Designing a minibinder against a Chloroflexota NUDIX hydrolase

The target is a NUDIX hydrolase from Chloroflexota, possibly one domain of the full protein: MTAGIPVRFVVNTQCAVLRDGKFLVITRGAAVKHASGVLGFPGGKVDSGDEPDSVLESTVRREVLEETGISISEEIEYVRSTAFNLVDGTPVVDVLFLGNYKAGEPRIVDPGEVDGINWMTADEILAHERTPPWLVDQVGAVTRHLRRRNRP

The starting binder has this sequence: MAEEVDPLSDPNTKISRVPLLDGEGGTLIIRLTRNPDDDDDDEDTLYPVEYFREKDGRLERLPEIQ

The predicted pose of the binder on its target:
Amino acid sequence: MTAGIPVRFVVNTQCAVLRDGKFLVITRGAAVKHASGVLGFPGGKVDSGDEPDSVLESTVRREVLEETGISISEEIEYVRSTAFNLVDGTPVVDVLFLGNYKAGEPRIVDPGEVDGINWMTADEILAHERTPPWLVDQVGAVTRHLRRRNRP
Amino acid sequence: MAEEVDPLSDPNTKISRVPLLDGEGGTLIIRLTRNPDDDDDDEDTLYPVEYFREKDGRLERLPEIQ
């Protein structure tokens, strides 16, 4: 029996990057080990060396730039957190943000990791054959968040 | 004079502060604290994750996932 240690997670973060009514969506590489070939928002894991102040914001901003070439504005908004287990049992918390396009044009930096980058409306994402169930849920959460933000 | 350790100065603590837009408002604080006794032979670092609302000078612990 282990002591009552709190449950611990790999902390992942993702950003729904908005530009002119469309979201920045990557297609994961066909050869990646997990969730190959599916659509997703850009993001990445918190690293032990990451800056302790504003850690999730800085992580997601850096990962979006590295994966897509896109810079996002300083202000990002918390949408929600989700917890799940990977196939090997590893617990994960994913923190989803909403951010706004600032600069750059999409470009694939690492073709082994990313097969495509596209700007897609929510409806286009939901209709796409490679959209996994969790991206459907994320689009829903972002849509509700946007509706809340745009009310006076 | 005794001094409490500042959580933001602790090298095992990482913090994010973002506005809450859920009608009650305030600031969401997400705190990641690495247990220094954790086995580090995996490249992925594991964290307990805590959520708080800071509003009007008060700090309220929130459920882990909303």

All structures and binding effects here are model predictions, and experiments might show something different.

What happens with I15P? Computed binding goes down. Ile15, in the binder's first strand, makes backbone hydrogen bonds with the target's Pro52, Ser54 and Val55, whereas the mutant cannot be placed reliably. Proline has no backbone NH to donate, which probably disrupts that pairing.

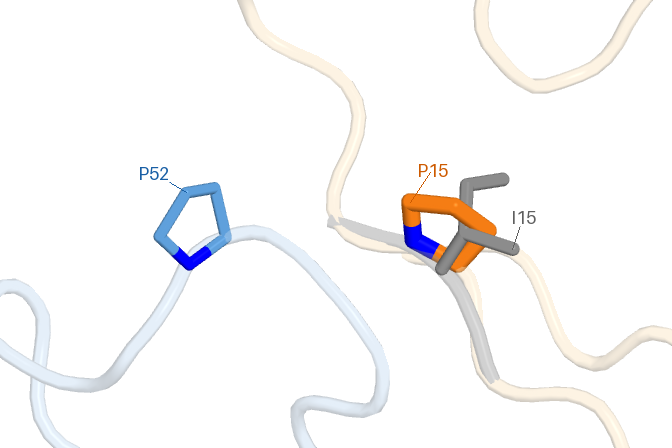
I15P near the target's Pro52, with the old side chain gray, the new one orange and target residues blue. Dashes in these pictures mark polar contacts in a single prediction; a bond that most other predictions lack is treated as absent in the text.

How does I15T+D38N fare? The calculation strongly disfavors it and finds no convincing bound structure. Threonine can still make backbone bonds but is more polar than isoleucine, while asparagine lacks the charge behind the binder's Asp38 salt bridge to the target's Arg8. Either change could be responsible.

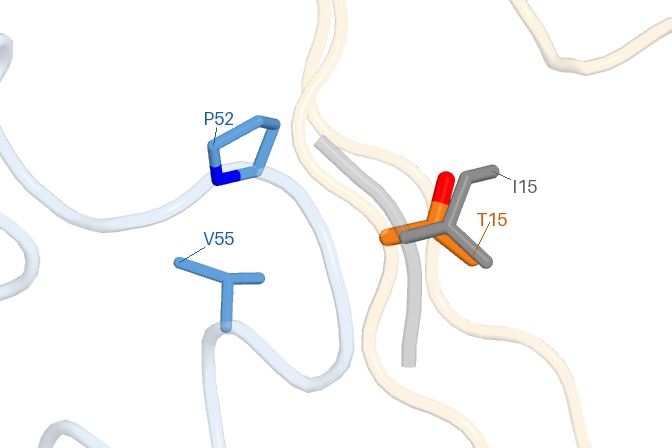
I15T laid onto the earlier pose, near the target's Pro52 and Val55.

What about I65Y, near the binder's C-terminus? It is predicted to be tolerated, with no real gain. Ile65 rests on the target's Ser81, Thr82 and Ala83, while tyrosine only grazes the target's Tyr78. The isoleucine's packing therefore seems dispensable.

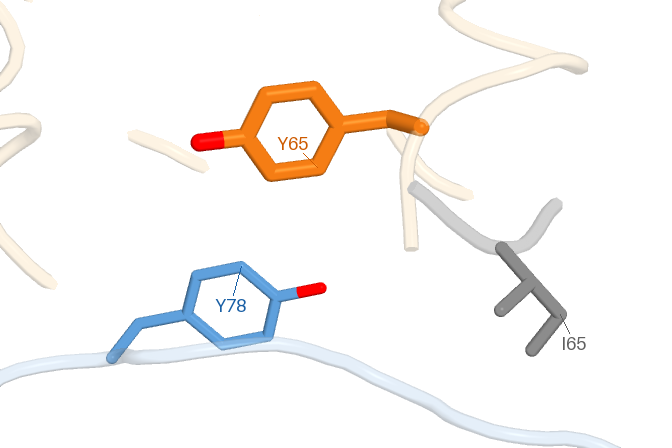
I65Y near the target's Tyr78, with the old binder laid onto the new pose.

What does K14A+Y51F do? Computed binding hardly moves. The binder's Lys14 hydrogen-bonds to the backbone of the target's Ser48 and Asp50; alanine cannot, but still touches the target's Pro52 and Val55. In the binder's third strand, phenylalanine keeps Tyr51's packing on the target's Ser81 without the hydrogen bond. These polar contacts look expendable, although shifts in packing elsewhere may compensate.

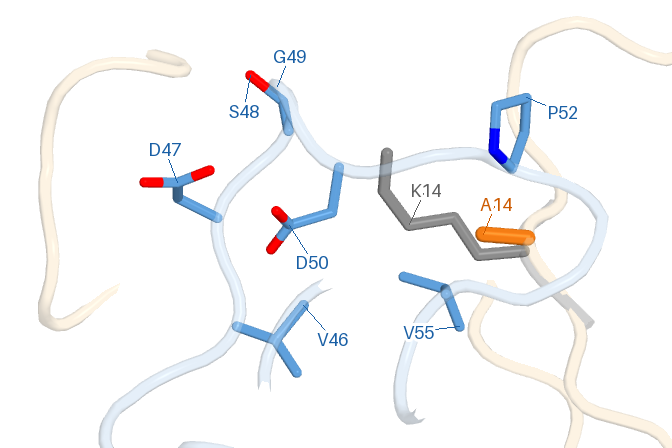
K14A beside the target's Ser48, Asp50, Pro52 and Val55.

And S9P+I65P? The predicted effect is positive, making this the best design so far. Binder position 9 has no lasting target contact before or after. Pro65 keeps the packing on the target's Ser81 and Thr82 and trades Ala83 for Val93. The binder's Gln66 gains a backbone hydrogen bond with the target's Ala83, as does its Leu46 with the target's Arg8. Proline may steady the tail, though the two mutations' contributions cannot be separated.

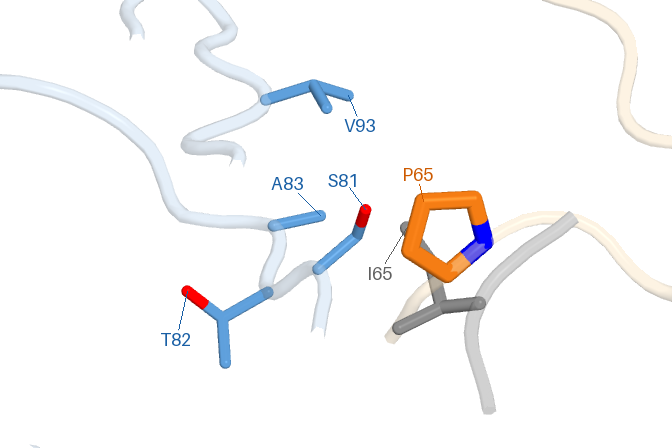
I65P with the target's Ser81, Thr82, Ala83 and Val93.

With both prolines carried forward, how does L28F+E43D do? Computed binding drops sharply, and the placement becomes uncertain. Leu28, in the binder's second strand, lies against the target's Tyr78, where a rigid phenyl ring may fit poorly. The binder's Glu43 only brushes the target's Lys45, but shortening it could also affect its loop.

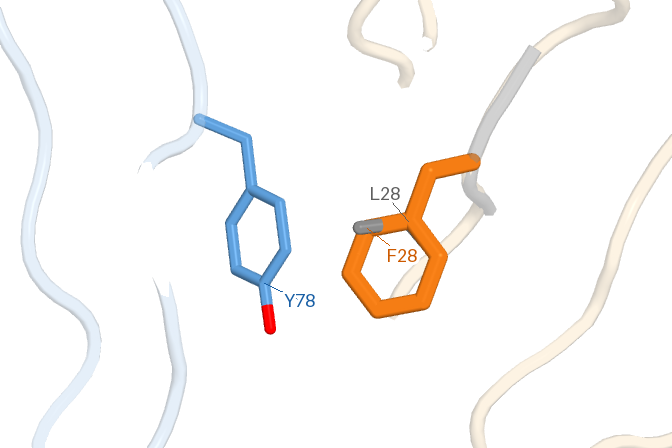
L28F next to the target's Tyr78.

What comes of E43S+Y51I? The pair is predicted to be very damaging. Neither new side chain holds on to the target: the binder's faint Glu43 contact with the target's Lys45 goes, along with Tyr51's packing and hydrogen bond at the target's Ser81. Since phenylalanine was tolerated at binder position 51, the aromatic ring may be what matters.

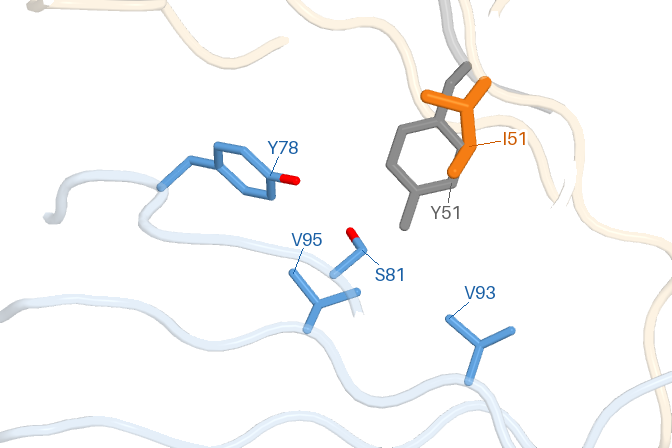
Y51I with the target's Tyr78, Ser81, Val93 and Val95.

How about R17P+L21N? The predicted effect is strongly negative. The binder's Leu21, a loop residue, packs against the target's Glu77 and Arg149, while the more polar asparagine only skims the target's His145 and Arg148. Binder position 17 makes little contact either way, but proline there could distort the first strand.

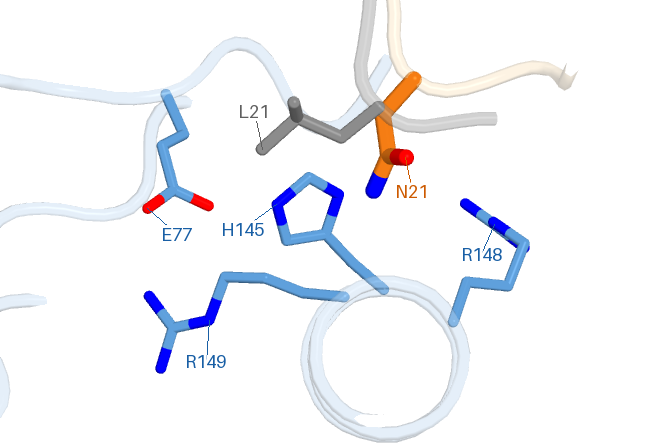
L21N near the target's Glu77, His145, Arg148 and Arg149.

What does the model make of L28Q+L46W? It is heavily disfavored, with no trustworthy binding arrangement. Glutamine puts a polar amide where the binder's Leu28 met the ring of the target's Tyr78. The binder's Leu46 sits along the target's Arg8, Phe9 and Val10, where tryptophan may be too bulky.

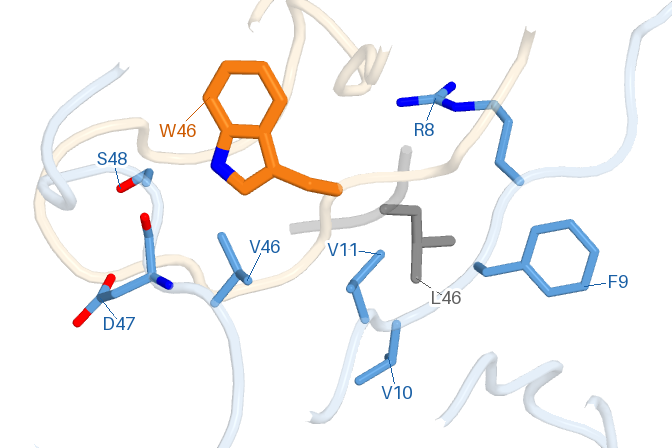
L46W laid onto the earlier pose, beside the target's Arg8, Phe9 and Val10.

Where does L20Y+Y47E lead? Computed binding falls steeply, and the model cannot settle on a complex. The binder's Tyr47 pairs its backbone with the target's Phe9 and covers the target's Val11 and Val46, nonpolar neighbors that should suit glutamate poorly. Enlarging the binder's Leu20, which touches the target's Tyr78, may add to the cost.

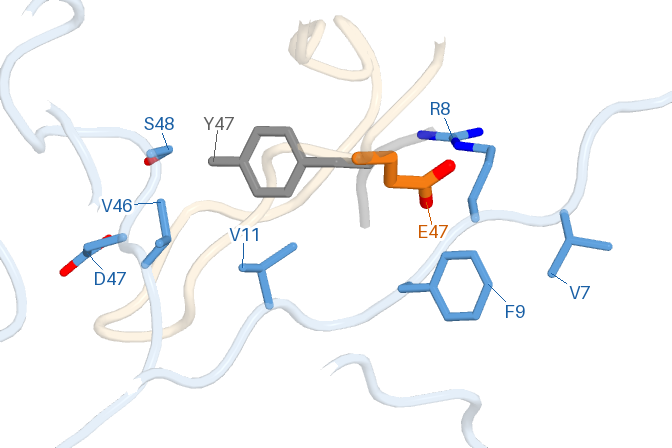
Y47E laid onto the earlier pose, near the target's Phe9, Val11 and Val46.

And L28M+Y47K? This too is predicted to be severely damaging, again without a dependable structure. Methionine keeps a nonpolar group at the binder position that faced the target's Tyr78, so lysine is the likelier cause. Together, the two Tyr47 mutants suggest that the target's valines resist either charge, though neither change stands alone.

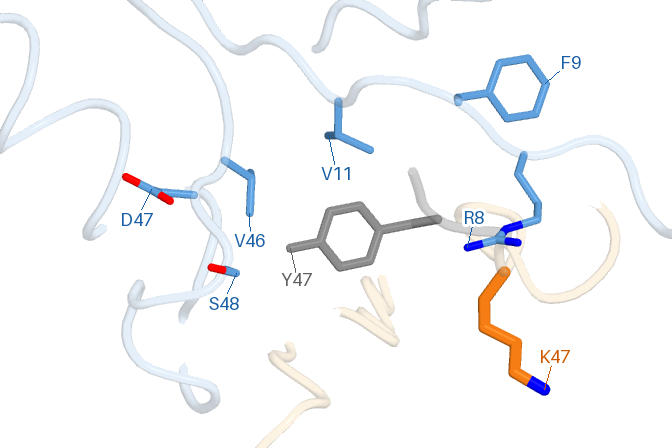
Y47K laid onto the earlier pose, near the target's Phe9, Val11 and Val46.

What is the effect of D44Y? Computed binding stays about level. Asp44, in a binder loop, forms a salt bridge with the target's Lys45. Tyrosine instead packs on the target's Val10, Leu86 and Thr90 and hydrogen-bonds to its His34. Other contacts come and go, including the loss of the backbone bond from the binder's Leu46, so gains and losses may cancel.

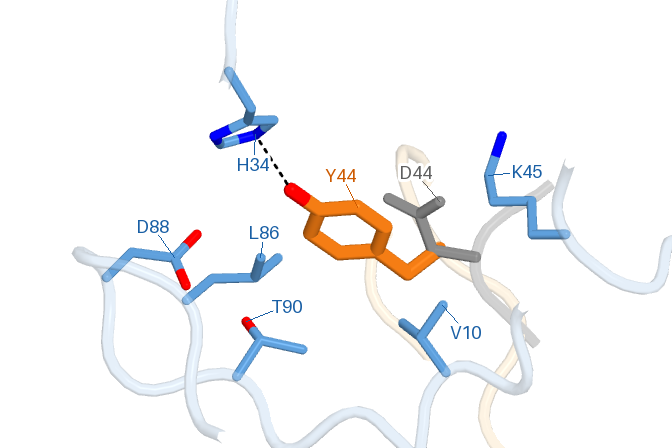
D44Y among the target's Val10, His34, Lys45, Leu86 and Thr90.

How does V18L+L21Y compare? The calculation favors it, and it becomes the best design so far. The binder's Val18 touched the target's Tyr78, and the longer leucine also reaches Glu57 and Phe97 there. The binder's Tyr21 keeps the packing on the target's Glu77 and Arg149, adding contact with His145 and a backbone hydrogen bond with Arg148. Both larger side chains plausibly help by covering more surface.

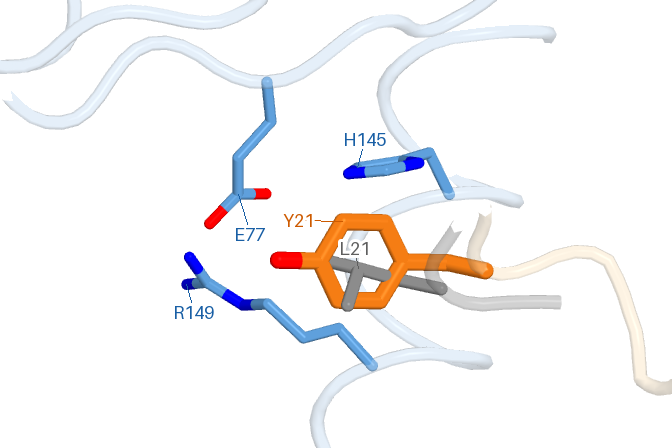
L21Y against the target's Glu77, His145 and Arg149.

Starting from that design, what does L18Y+Q66E do? The predicted effect is negative. The binder's Tyr18 meets the same target residues as leucine, but Glu66 loses the backbone bond with the target's Ala83. The binder's Lys14, Ile15 and Ser16 each lose a hydrogen bond too, perhaps because the bulkier ring nudges their strand.

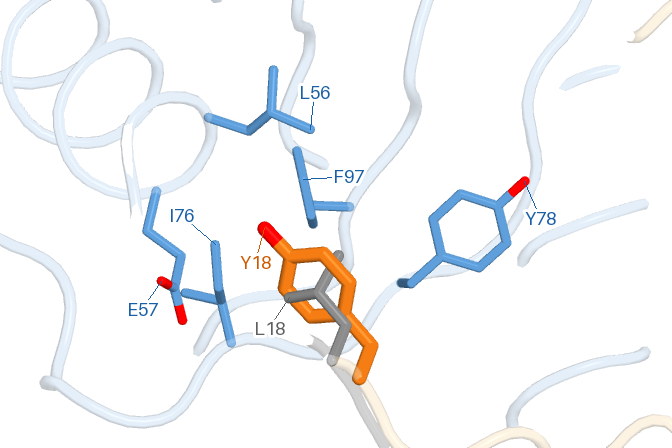
L18Y with the target's Glu57, Tyr78 and Phe97.

What about K14I+Q66V? Computed binding goes down a long way. The binder's Ile14 still touches the target's Pro52 and Val55, but lysine's hydrogen bonds vanish, as do the backbone bonds from binder positions 15 and 66 to the target's Val55 and Ala83, respectively. Alanine was tolerated at position 14, so the branched side chains or the lost backbone bonds are likelier causes than the missing amine.

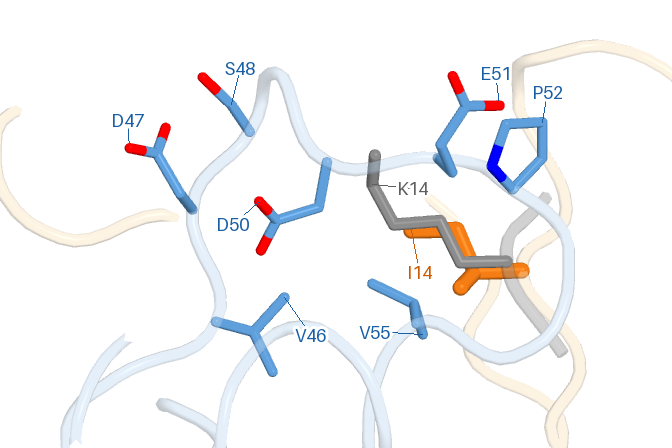
K14I beside the target's Ser48, Asp50, Pro52 and Val55.

How does Y21D+L28E turn out? The calculation strongly disfavors it. The binder's Asp21 forms a salt bridge with the target's Arg148 but gives up tyrosine's broad packing. Its Glu28 scarcely reaches the target's Tyr78, and its Leu20 and Ile30 lose contact with that ring too. A new ion pair apparently cannot replace so much nonpolar contact.

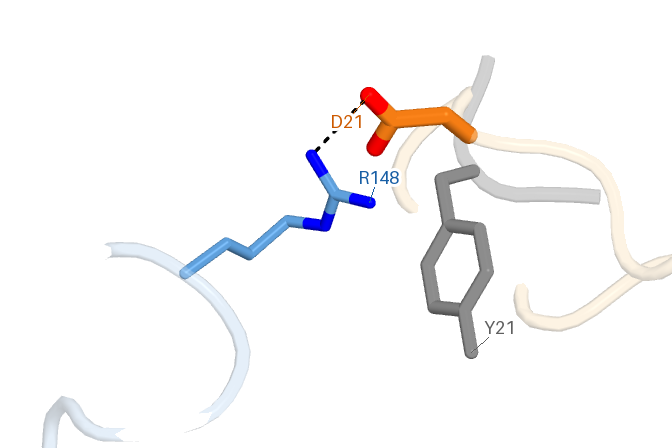
Y21D near the target's Arg148, with the old binder laid onto the new pose.

What happens with D44N? It is predicted to be tolerated, leaving binding about the same. The binder's Asp44 packed on the target's Val10 and Lys45 and formed a salt bridge with the latter, while asparagine makes just a hydrogen bond to that lysine. As with tyrosine, the charge seems optional.

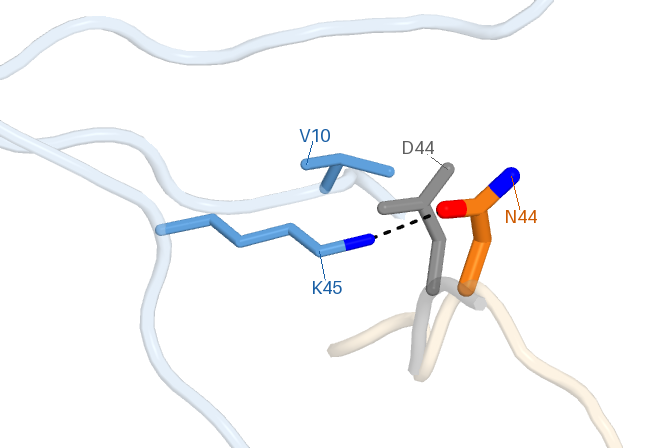
D44N near the target's Val10 and Lys45.

How does L18M+L32I fare? Computed binding declines. The binder's Met18 keeps leucine's partners. In its second strand, Ile32 stays on the target's Val11 but swaps Val46 for Leu56, and the binder's Tyr47 also loses Val46. Uncovering that valine may be the cost, although methionine's flexibility could contribute.

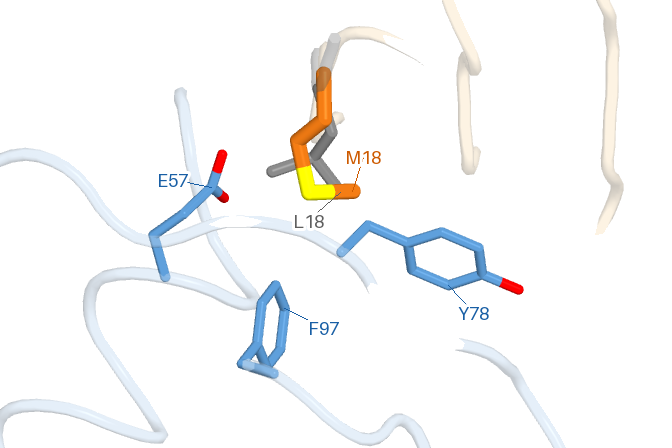
L18M with the target's Glu57, Tyr78 and Phe97.

And what does P48A do? It is predicted to be advantageous, and it is kept. Pro48, in the binder's third strand, packs on the target's Pro6 and Arg8, whereas alanine only grazes the target's Val7 and Arg8. The contacts do not explain the gain; removing proline may let the strand relax beside the binder's Tyr47.

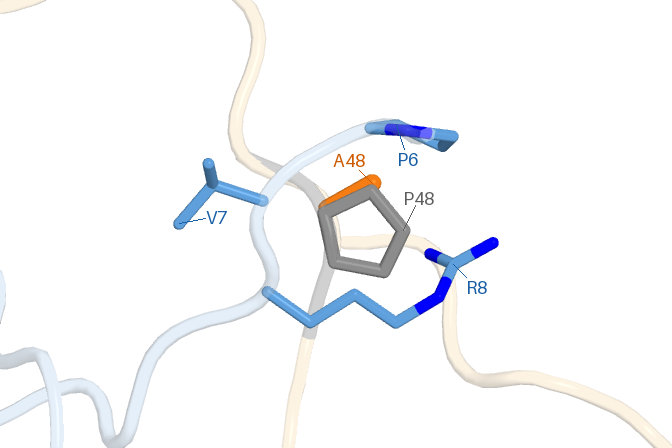
P48A near the target's Pro6, Val7 and Arg8.

The best design overall carries S9P+V18L+L21Y+P48A+I65P. It has a confidently modelled interface and far better computed binding than the start: MAEEVDPLPDPNTKISRLPLYDGEGGTLIIRLTRNPDDDDDDEDTLYAVEYFREKDGRLERLPEPQ

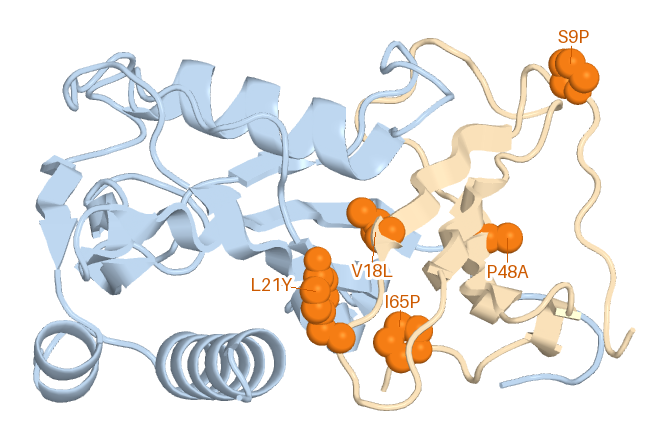
The final complex, with the target pale blue, the binder pale orange and the changed side chains as orange spheres.

For this target, the predictions favor backbone pairing supported by nonpolar packing. The binder's Ile15 and Ser16 hydrogen-bond along the target's stretch from Pro52 to Leu56, its Tyr47 pairs with the target's Phe9, and its Gln66, next to Pro65, pairs with the target's Ala83. Leucines at binder positions 18, 20 and 28, with Ile30, cover the target's Tyr78. The binder's Leu32 and Tyr47 cover the target's Val11 and Val46, and its Leu46 lies along the target's Arg8 to Val10.

The calculations also favor tyrosine at binder position 21, an aromatic ring at 51 and alanine over proline at 48, while 44 accepts quite different side chains. They argue against proline at 15 or 17, charges at 21, 28 or 47, and a bulky ring at 18, 28 or 46, although most of these warnings rest on paired mutations.